Substitutions in a nanobody modelled against Enterocloster immunity protein 42

The binding site on immunity protein 42 from Enterocloster posed a mixed chemical problem. Aromatic and aliphatic side chains lay among charged and hydroxyl groups, so a binder had to cover hydrophobic surface without burying polar atoms unpaired. Every structure and effect described here was computed, and none rests on a binding measurement.

Target sequence: MLIGNPDKFAFLLEIVPEWSDDTFINGMLYVFINGAQYPKTLRTTTLSDDIYYLVDNSSFIHPKINDELFSLDAKTLFEKLCEITFPSAMEDNNDFDYLIPLTELASEKYQIYIVSSKMSIKILVGHYIDNDQIYFDDEVSMDLEEFEVIKQKMQNYYLKYIKQ

Starting nanobody: QVQLVESGGGLVQTGDSLRLSCAASGRMLGIYAMGWFRQAPGKERELVAAIMLMNGRTYYADFAKGRFTISRDNAKNMLYLRMSSLKPEDTAVYYCAAGPTLTERSIKRGDVYWGQGTQVTVSS

A model of the two together, with the target as the first chain:
């Protein structure tokens, strides 16, 4: 099932009943940003966990408003959101308020962040290599009404196919 | 790099309680989950409990349900495992773990950080 516009922002979700049991629903999860697929390889995932994390009061459901961050250029914004979420300084706590929680992408070393203004949202994707080598990959923007449709469809997907 | 240091292991009697601690240090880049594994002599390492850092959701192996409690101090990068009603079959080295997930795939890829382990011995 495709939710959203793959040329902009979308989820591709497929349940594979043969891989699933009473505890876990397994299948495939891909994110599309500006026509690019994430992760880049064919992967199986525990859909029930990732969809639950996504819809359970996450940054995807409640994008945090921060007009100062939102105004930054894409690469600078990605780097700041990464530092907020996974700070280098030992005294700083993790702040997951900007992270879209997808463990399948995390296993492939991708990070997806979301930040809102009063009128629109930005979604950013990047990746890292060992030893703190962190790379910005892409950014997409959309208005809040467009994003709300995607959010509601994902919530409905959870209720219909995941929640038991 | 993330470094994990366990403490709190020891020799206890059947029915006793014990609390394990894990101090995490270093940048937690891409770390979404922490947990406890155990390995008894001659057995494969097995998950005991896990916690998702962003929402606090917990997962337990069947043998741990109702007896063990995983928790995290959100400010101090400390992970705990409270073990109660201990049995001789709980005797093992207990390892703290952190990674993007704590699945077999993440472990095989080398994406999981491990502590050195702490011995728990439960006598009859």
């Amino acid at each position: 099932m495709l939710i959203g516009n793959p040329d902009k922002f979308a989820f591709l979700l497929e349940i594979v009943p043969e891989w699933s049991d009473d505890t876990f629903i397994n299948g495939m999860l891909y994110v599309f940003i500006n026509g690019a697929q994430y992760p880049k390889t064919l992967r199986t995932t525990t859909l029930s966990d990732d969809i639950y994390y996504l819809v359970d009061n996450s940054s995807f459901i409640h994008p945090k408003i921060n007009d100062e961050l939102f105004s930054l250029d894409a690469k600078t914004l990605f780097e700041k959101l990464c530092e907020i979420t996974f700070p280098s300084a030992m005294e700083d706590n993790n702040d997951f308020d900007y992270l879209i929680p997808l463990t399948e992408l995390a296993s492939e070393k991708y990070q997806i962040y979301i930040v809102s203004s009063k009128m629109s949202i930005k979604i950013l994707v990047g990746h890292y290599i060992d030893n703190d080598q962190i790379y910005f990959d892409d950014e997409v923007s959309m208005d809040l009404e467009e994003f709300e449709v995607i959010k509601q469809k994902m919530q409905n997907y959870y209720l219909k196919y995941i929640k038991q | 790099q993330v470094q994990l240091v366990e403490s709190g292991g020891g020799l206890v009697q059947t029915g006793d309680s014990l609390r394990l601690s894990c101090a995490a240090s270093g940048r937690m880049l891409g770390i979404y989950a922490m947990g406890w594994f155990r390995q008894a002599p001659g057995k494969e390492r097995e998950l005991v409990a896990a916690i998702m850092l962003m929402n606090g959701r917990t997962y337990y192996a069947d043998f741990a349900k109702g007896r063990f409690t995983i928790s995290r101090d959100n400010a101090k990068n400390m992970l705990y495992l409270r073990m109660s009603s201990l049995k001789p079959e709980d005797t093992a080295v207990y390892y703290c773990a952190a990674g993007p997930t704590l699945t077999e795939r993440s472990i095989k890829r080398g994406d999981v950080y491990w502590g050195q382990g702490t011995q728990v011995t439960v006598s009859s």

Residues were numbered sequentially along each chain, without an antibody numbering scheme. All substitutions were in the nanobody's binding loops, CDR1 to CDR3. Each design was made from, and compared with, the parent sequence, meaning the best one so far.

1. R27K in CDR1 with M52A in CDR2 scored far below the starting sequence. R27 had formed a salt bridge with target E83 and a hydrogen bond to the backbone of target F86, while M52 had rested against target Y53. No reliable pose emerged, so the loss could not be traced to either substitution.

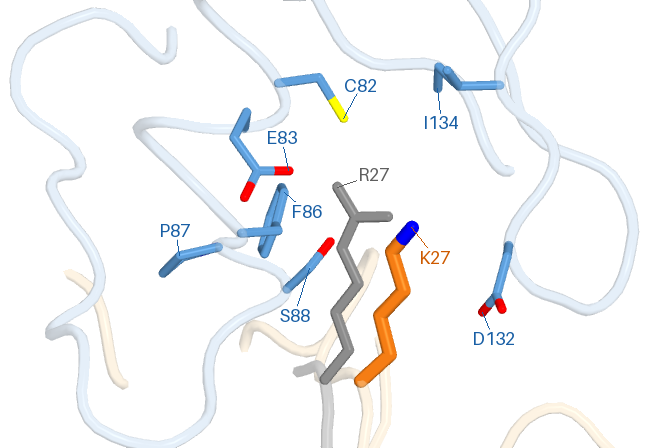
R27K near target E83, F86 and S88, with the old side chain in gray, the new one in orange and target residues in blue. In every panel, a dashed line is a polar contact in that particular model; the text goes by what most predictions agree on, which may be fewer bonds.

2. With I31V in CDR1 and P100A in CDR3, the modelled interaction got stronger. Position 31 still only grazed the target, and A100 kept the proline's contact with target A106 but not S107. Binder Y32 reached target P101, while binder R105 left the like charge of target R43 and hydrogen-bonded to T46. Removing the proline ring may have let CDR3 settle differently. Both substitutions entered the parent sequence.

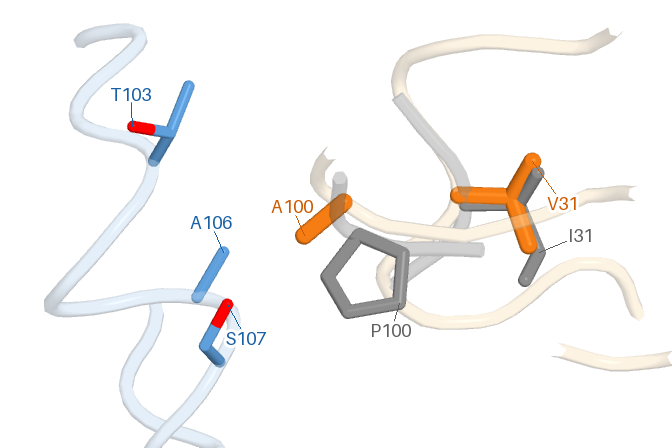
P100A and I31V, shown with target T103, A106 and S107.

3. Y32R in CDR1 with S106Y in CDR3 was predicted to be very damaging. The arginine hydrogen-bonded to the target backbone but gave up the tyrosine's packing on target F86, P101 and T103 and its hydrogen bond to Q111. A charge probably suited this largely nonpolar patch poorly, although Y106, now lying against target S107, may also have contributed.

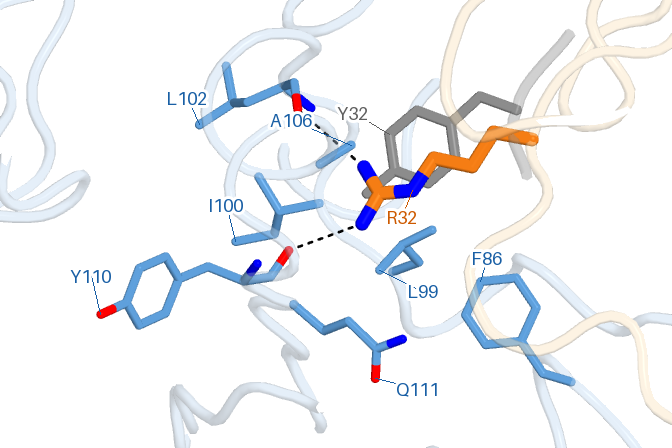
Y32R among target F86, L99, L102, A106 and Q111.

4. The combination of A33H in CDR1, R57D in CDR2, and T101S and S106A in CDR3 was predicted to bind more tightly. Where alanine had made no steady contact, H33 packed against target Y53 and hydrogen-bonded to it, as an aromatic, polar ring can. D57 largely withdrew from target Y52, S101 stayed on target T103, and A106 had no stable partner. The histidine was a plausible but unisolated source of the gain. All four substitutions were carried forward.

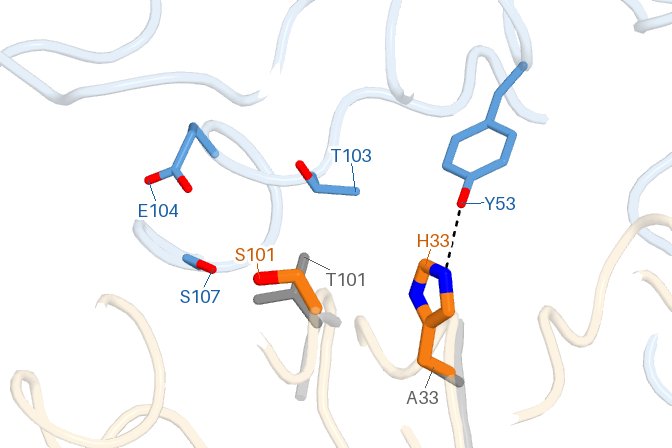
T101S and A33H beside target Y53, T103 and E104.

5. R27Y and L29P in CDR1, L53A in CDR2 and A100V in CDR3 together scored far below the new parent sequence. No dependable pose was found. Tyrosine could not replace the salt bridge of R27, proline lacked the backbone NH with which L29 may have bonded to target Y128, and alanine offered target F96 less surface than L53 had.

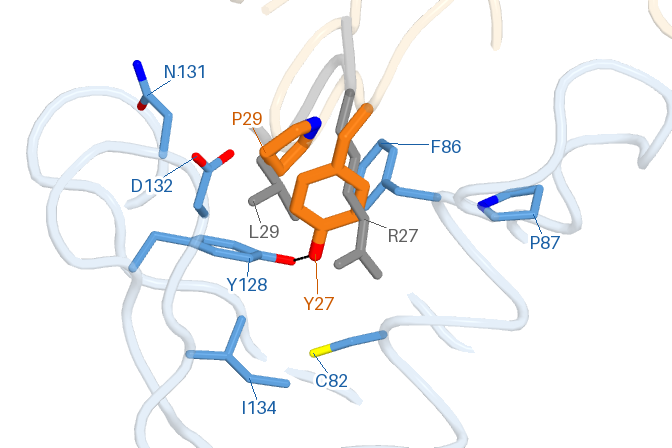
R27Y and L29P near target F86, P87 and Y128.

6. M52F in CDR2 with A100T in CDR3 was computed to be strongly unfavorable. F52 still met target Y53, but T100 retained only target A106, losing T103. Binder L29 lost its hydrogen bond to target Y128, and binder Y32 left target P101 and L102. Added bulk at either position may have displaced CDR1.

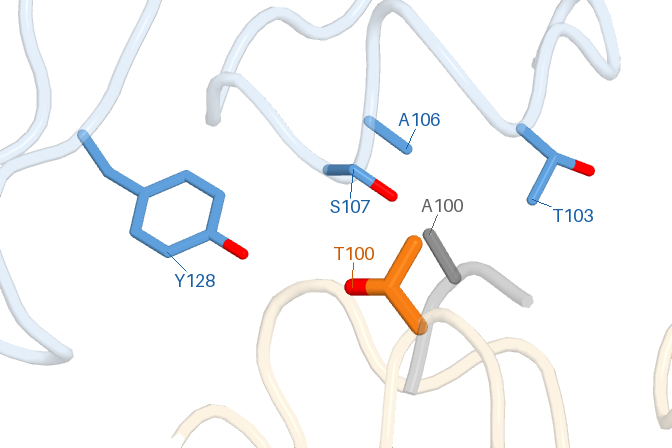
A100T next to target T103, A106 and S107.

7. With L29Y in CDR1, L53N in CDR2, and S101N and R109P in CDR3, the modelled interaction got much weaker. The complex could not be placed with confidence, leaving the cause open. In the parent sequence, L29 had covered target F86 and Y128, L53 had covered F96, S101 had touched T103, and R109 had paired with E104.

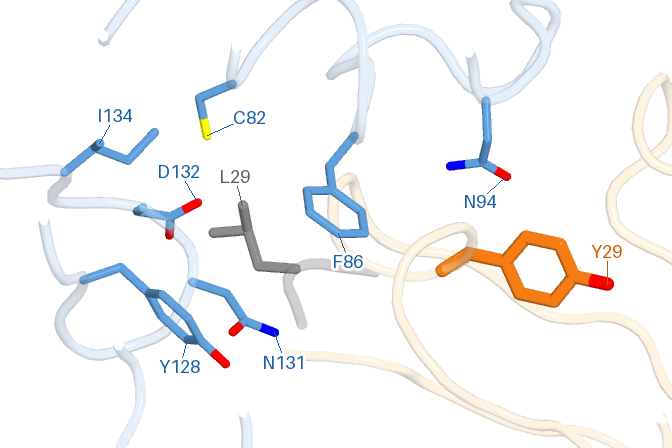
L29Y, laid onto the earlier design's pose, near target F86, Y128 and I134.

8. R27Q in CDR1 with A100E, R105H and Y113Q in CDR3 was predicted to bind far more weakly. E100 gained a salt bridge to target K109 and a hydrogen bond to Y128. However, Q27 lost the link to target E83, H105 lost the hydrogen bonds to target T44 and T46, and position 113 remained unengaged. The new bonds apparently did not make up for those of the arginines.

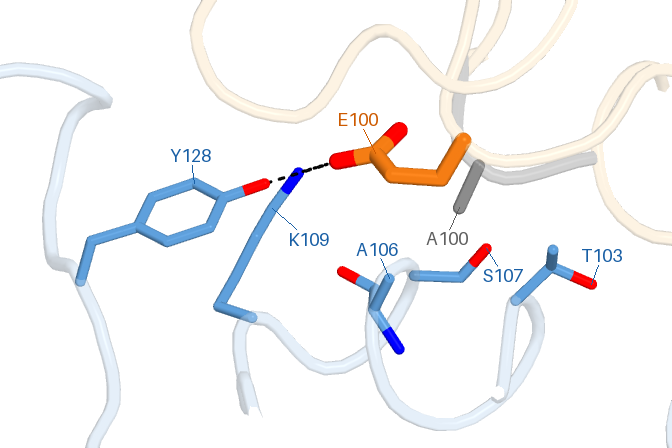
A100E with target A106, S107, K109 and Y128.

9. Y32K in CDR1, L53I in CDR2, and T103N and R109Y in CDR3 were jointly predicted to be severely damaging. No trustworthy pose was available to explain this. Binder T103 had been peripheral, whereas Y32 had been extensively packed, so a second positive residue at position 32 was a reasonable suspect.

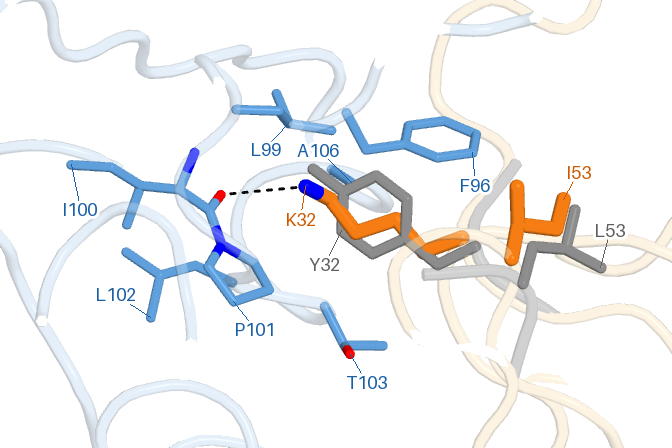
Y32K and L53I near target F96, L99, P101 and A106.

10. G30N in CDR1 with R109Y in CDR3 was predicted to be tolerated, scoring about level with the parent sequence. Unlike glycine, N30 hydrogen-bonded to target Q111 and to the backbone of A106 and Y110. Y109 gave up the salt bridge to target E104 but also removed a positive charge beside target R43. Gains and losses may have cancelled, and the parent sequence was retained.

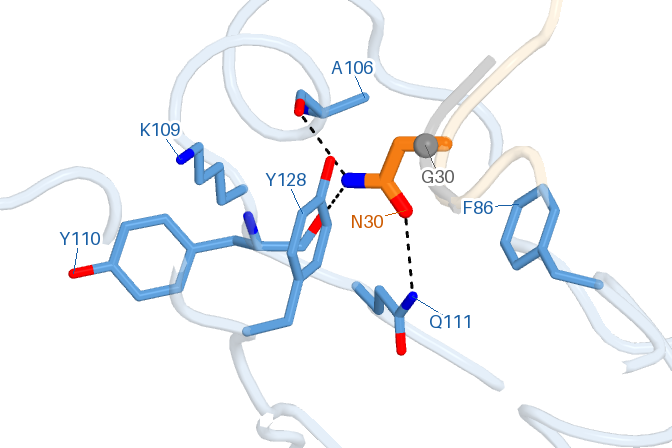
G30N beside target A106, Y110, Q111 and Y128.

11. H33A in CDR1, M52N and D57R in CDR2, and S101R in CDR3 scored below the parent sequence. R57 and R101 formed salt bridges with target D56 and D49, respectively, but A33 and N52 all but abandoned target Y53. Exposed ion pairs compete with water and may have been worth less than the covered aromatic ring.

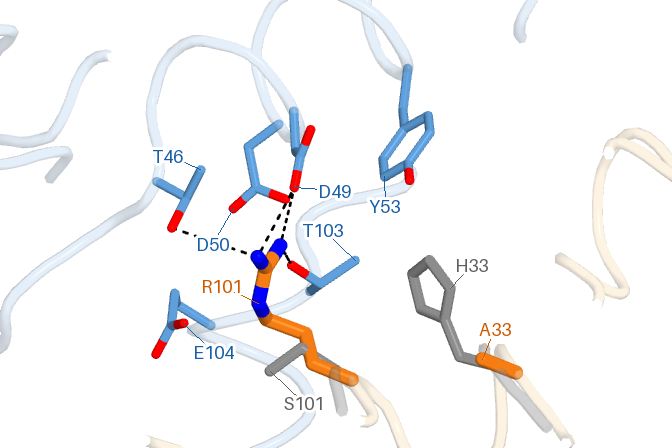
S101R and H33A with target D49, Y53 and T103.

12. Y32I in CDR1 with L53I in CDR2 left the modelled interaction essentially unchanged and was not adopted. I53 still covered target F96. I32 kept only target P101 and T103, while binder R27 gained contacts with target N131. Position 32 could thus do without an aromatic ring here, and its nonpolar character may have mattered more.

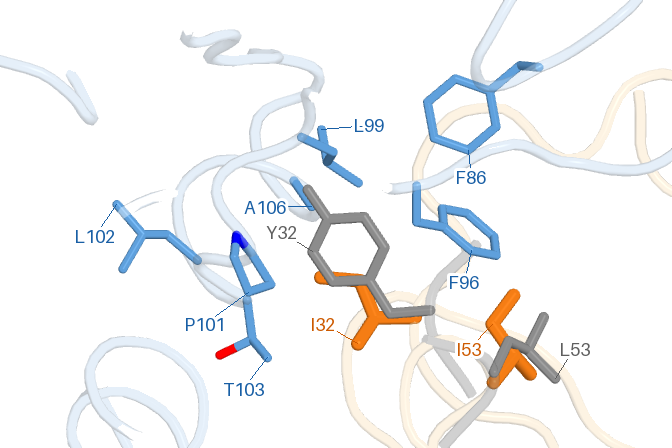
Y32I and L53I among target F96, P101 and T103.

13. R27K in CDR1 with D57N in CDR2 was computed to be unfavorable. K27 preserved the salt bridge to target E83 but lost the hydrogen bond to the F86 backbone and the packing on S88. N57 remained at the margin of target Y52. This suggested that arginine's broad guanidinium group supplied more than charge.

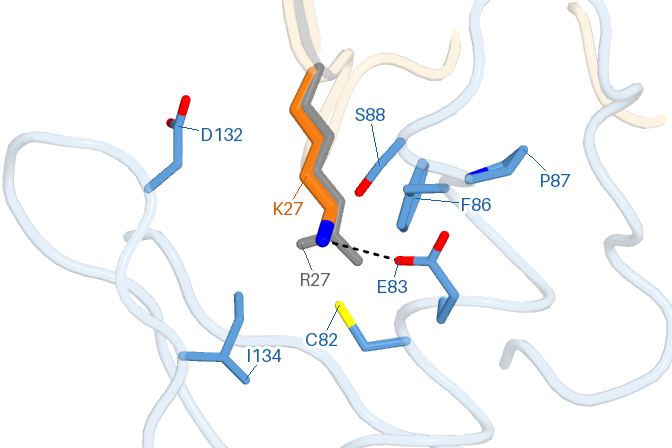
R27K with target E83, F86 and S88.

14. With M28F and H33A in CDR1, M52N in CDR2 and S101R in CDR3, the modelled interaction got weaker. F28 scarcely reached target F86, like the methionine before it. As in design 11, R101 paired with target D49, the hold on Y53 faded, and binder R105 lost its bond to the target T44 backbone. The shared substitutions were the likely cause but could not be separated.

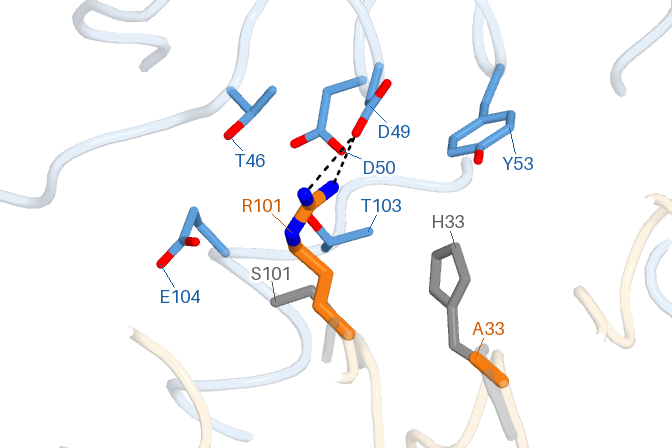
S101R and H33A near target T46, D49 and Y53.

15. G30V in CDR1 with T103F in CDR3 was predicted to bind more weakly. V30 packed against target A106, Q111 and Y128, and F103 against target F24 and T46, yet binder L29 lost its backbone hydrogen bond to target Y128. A branched side chain at position 30 may have strained the loop where asparagine had fitted.

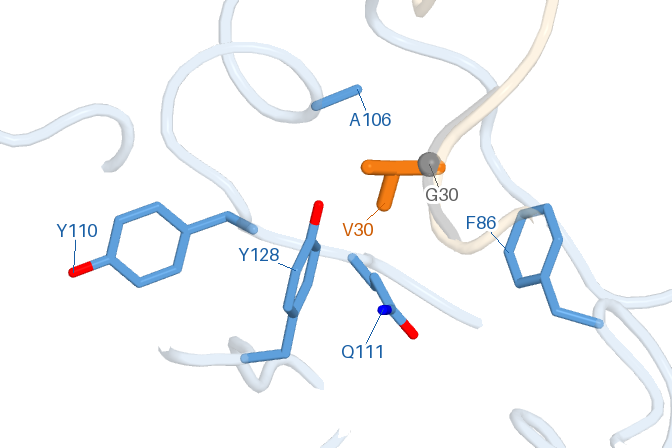
G30V beside target A106, Q111 and Y128.

16. R105H with R109N, both in CDR3, scored below the parent sequence. The new residues only brushed target R43, and the hydrogen bonds to target T44 and T46 and the salt bridge to E104 disappeared. Because R109 had been replaceable in design 10, the loss of R105's long hydrogen-bond donor was the more probable explanation.

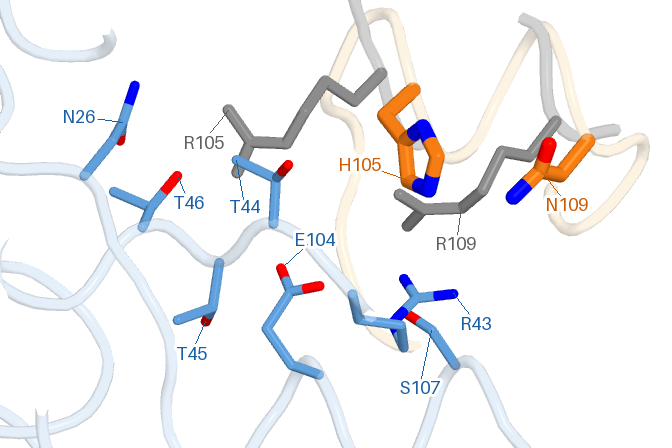
R105H and R109N with target R43, T44, T46 and E104.

17. L29F in CDR1 with S101N in CDR3 was computed to be highly unfavorable. F29 extended its packing to target Q111, N131 and I134, and N101 hydrogen-bonded to target T103 and E104. Binder Y32 lost target F86, and binder R105 lost its bond to the target T44 backbone. Crowding was possible, but the contacts did not explain so large a drop.

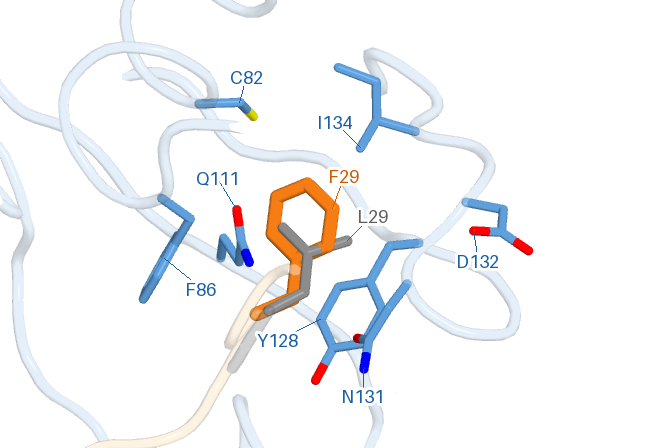
L29F among target F86, Q111, Y128 and I134.

18. R27G, G30S, V31L and Y32F, all in CDR1, scored far below the parent sequence. G27 made no lasting contact, and L31 stayed peripheral. F32 kept most of the tyrosine's packing but lost target F86 and the hydrogen bond to Q111, which S30 now bonded instead. Since isoleucine had been tolerated at position 32, removal of R27 was the leading suspect.

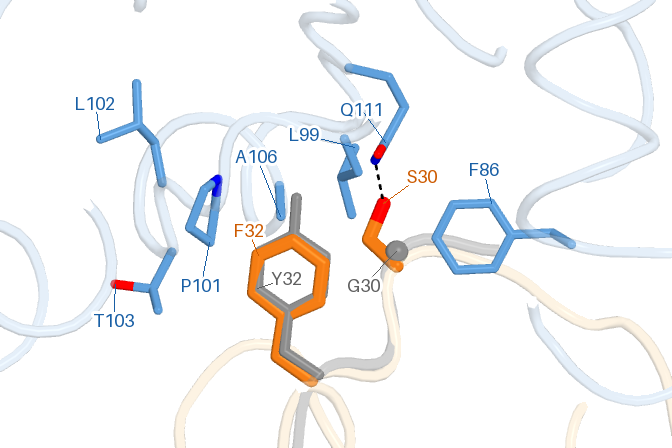
Y32F and G30S with target L99, P101, A106 and Q111.

Design 4 was the best overall. It carried I31V, A33H, R57D, P100A, T101S and S106A, scored far above the starting nanobody, and had a confidently predicted interface.

Final sequence: QVQLVESGGGLVQTGDSLRLSCAASGRMLGVYHMGWFRQAPGKERELVAAIMLMNGDTYYADFAKGRFTISRDNAKNMLYLRMSSLKPEDTAVYYCAAGASLTERAIKRGDVYWGQGTQVTVSS

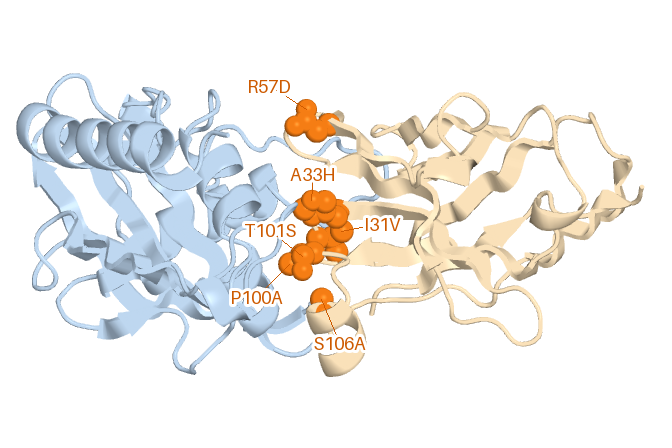
The final complex, with the target in pale blue, the binder in pale orange and the side chains that differ from the start as orange spheres.

The predictions favored a hydrophobic center flanked by arginines, although every design changed several residues and single-position preferences remained inferences. In CDR1, they favored R27 against target E83 and the F86 backbone, L29 on target F86 and Y128, and an uncharged, hydrophobic residue at position 32, tyrosine or isoleucine, over target P101 and T103. Binder H33 and M52 covered target Y53, while an aliphatic residue at position 53, together with M54, covered target F96. In CDR3, the preference was for small residues at 100 and 101 against the helix bearing target T103 and A106, and for R105 bonding to target T44 and T46. Binder R109 appeared more negotiable.

The predictions argued against replacing R27 or R105, placing a positive charge at 32, enlarging positions 29, 100 or 101, and trading contact with target Y53 for salt bridges. Additional contacts often brought no computed benefit when existing ones were lost.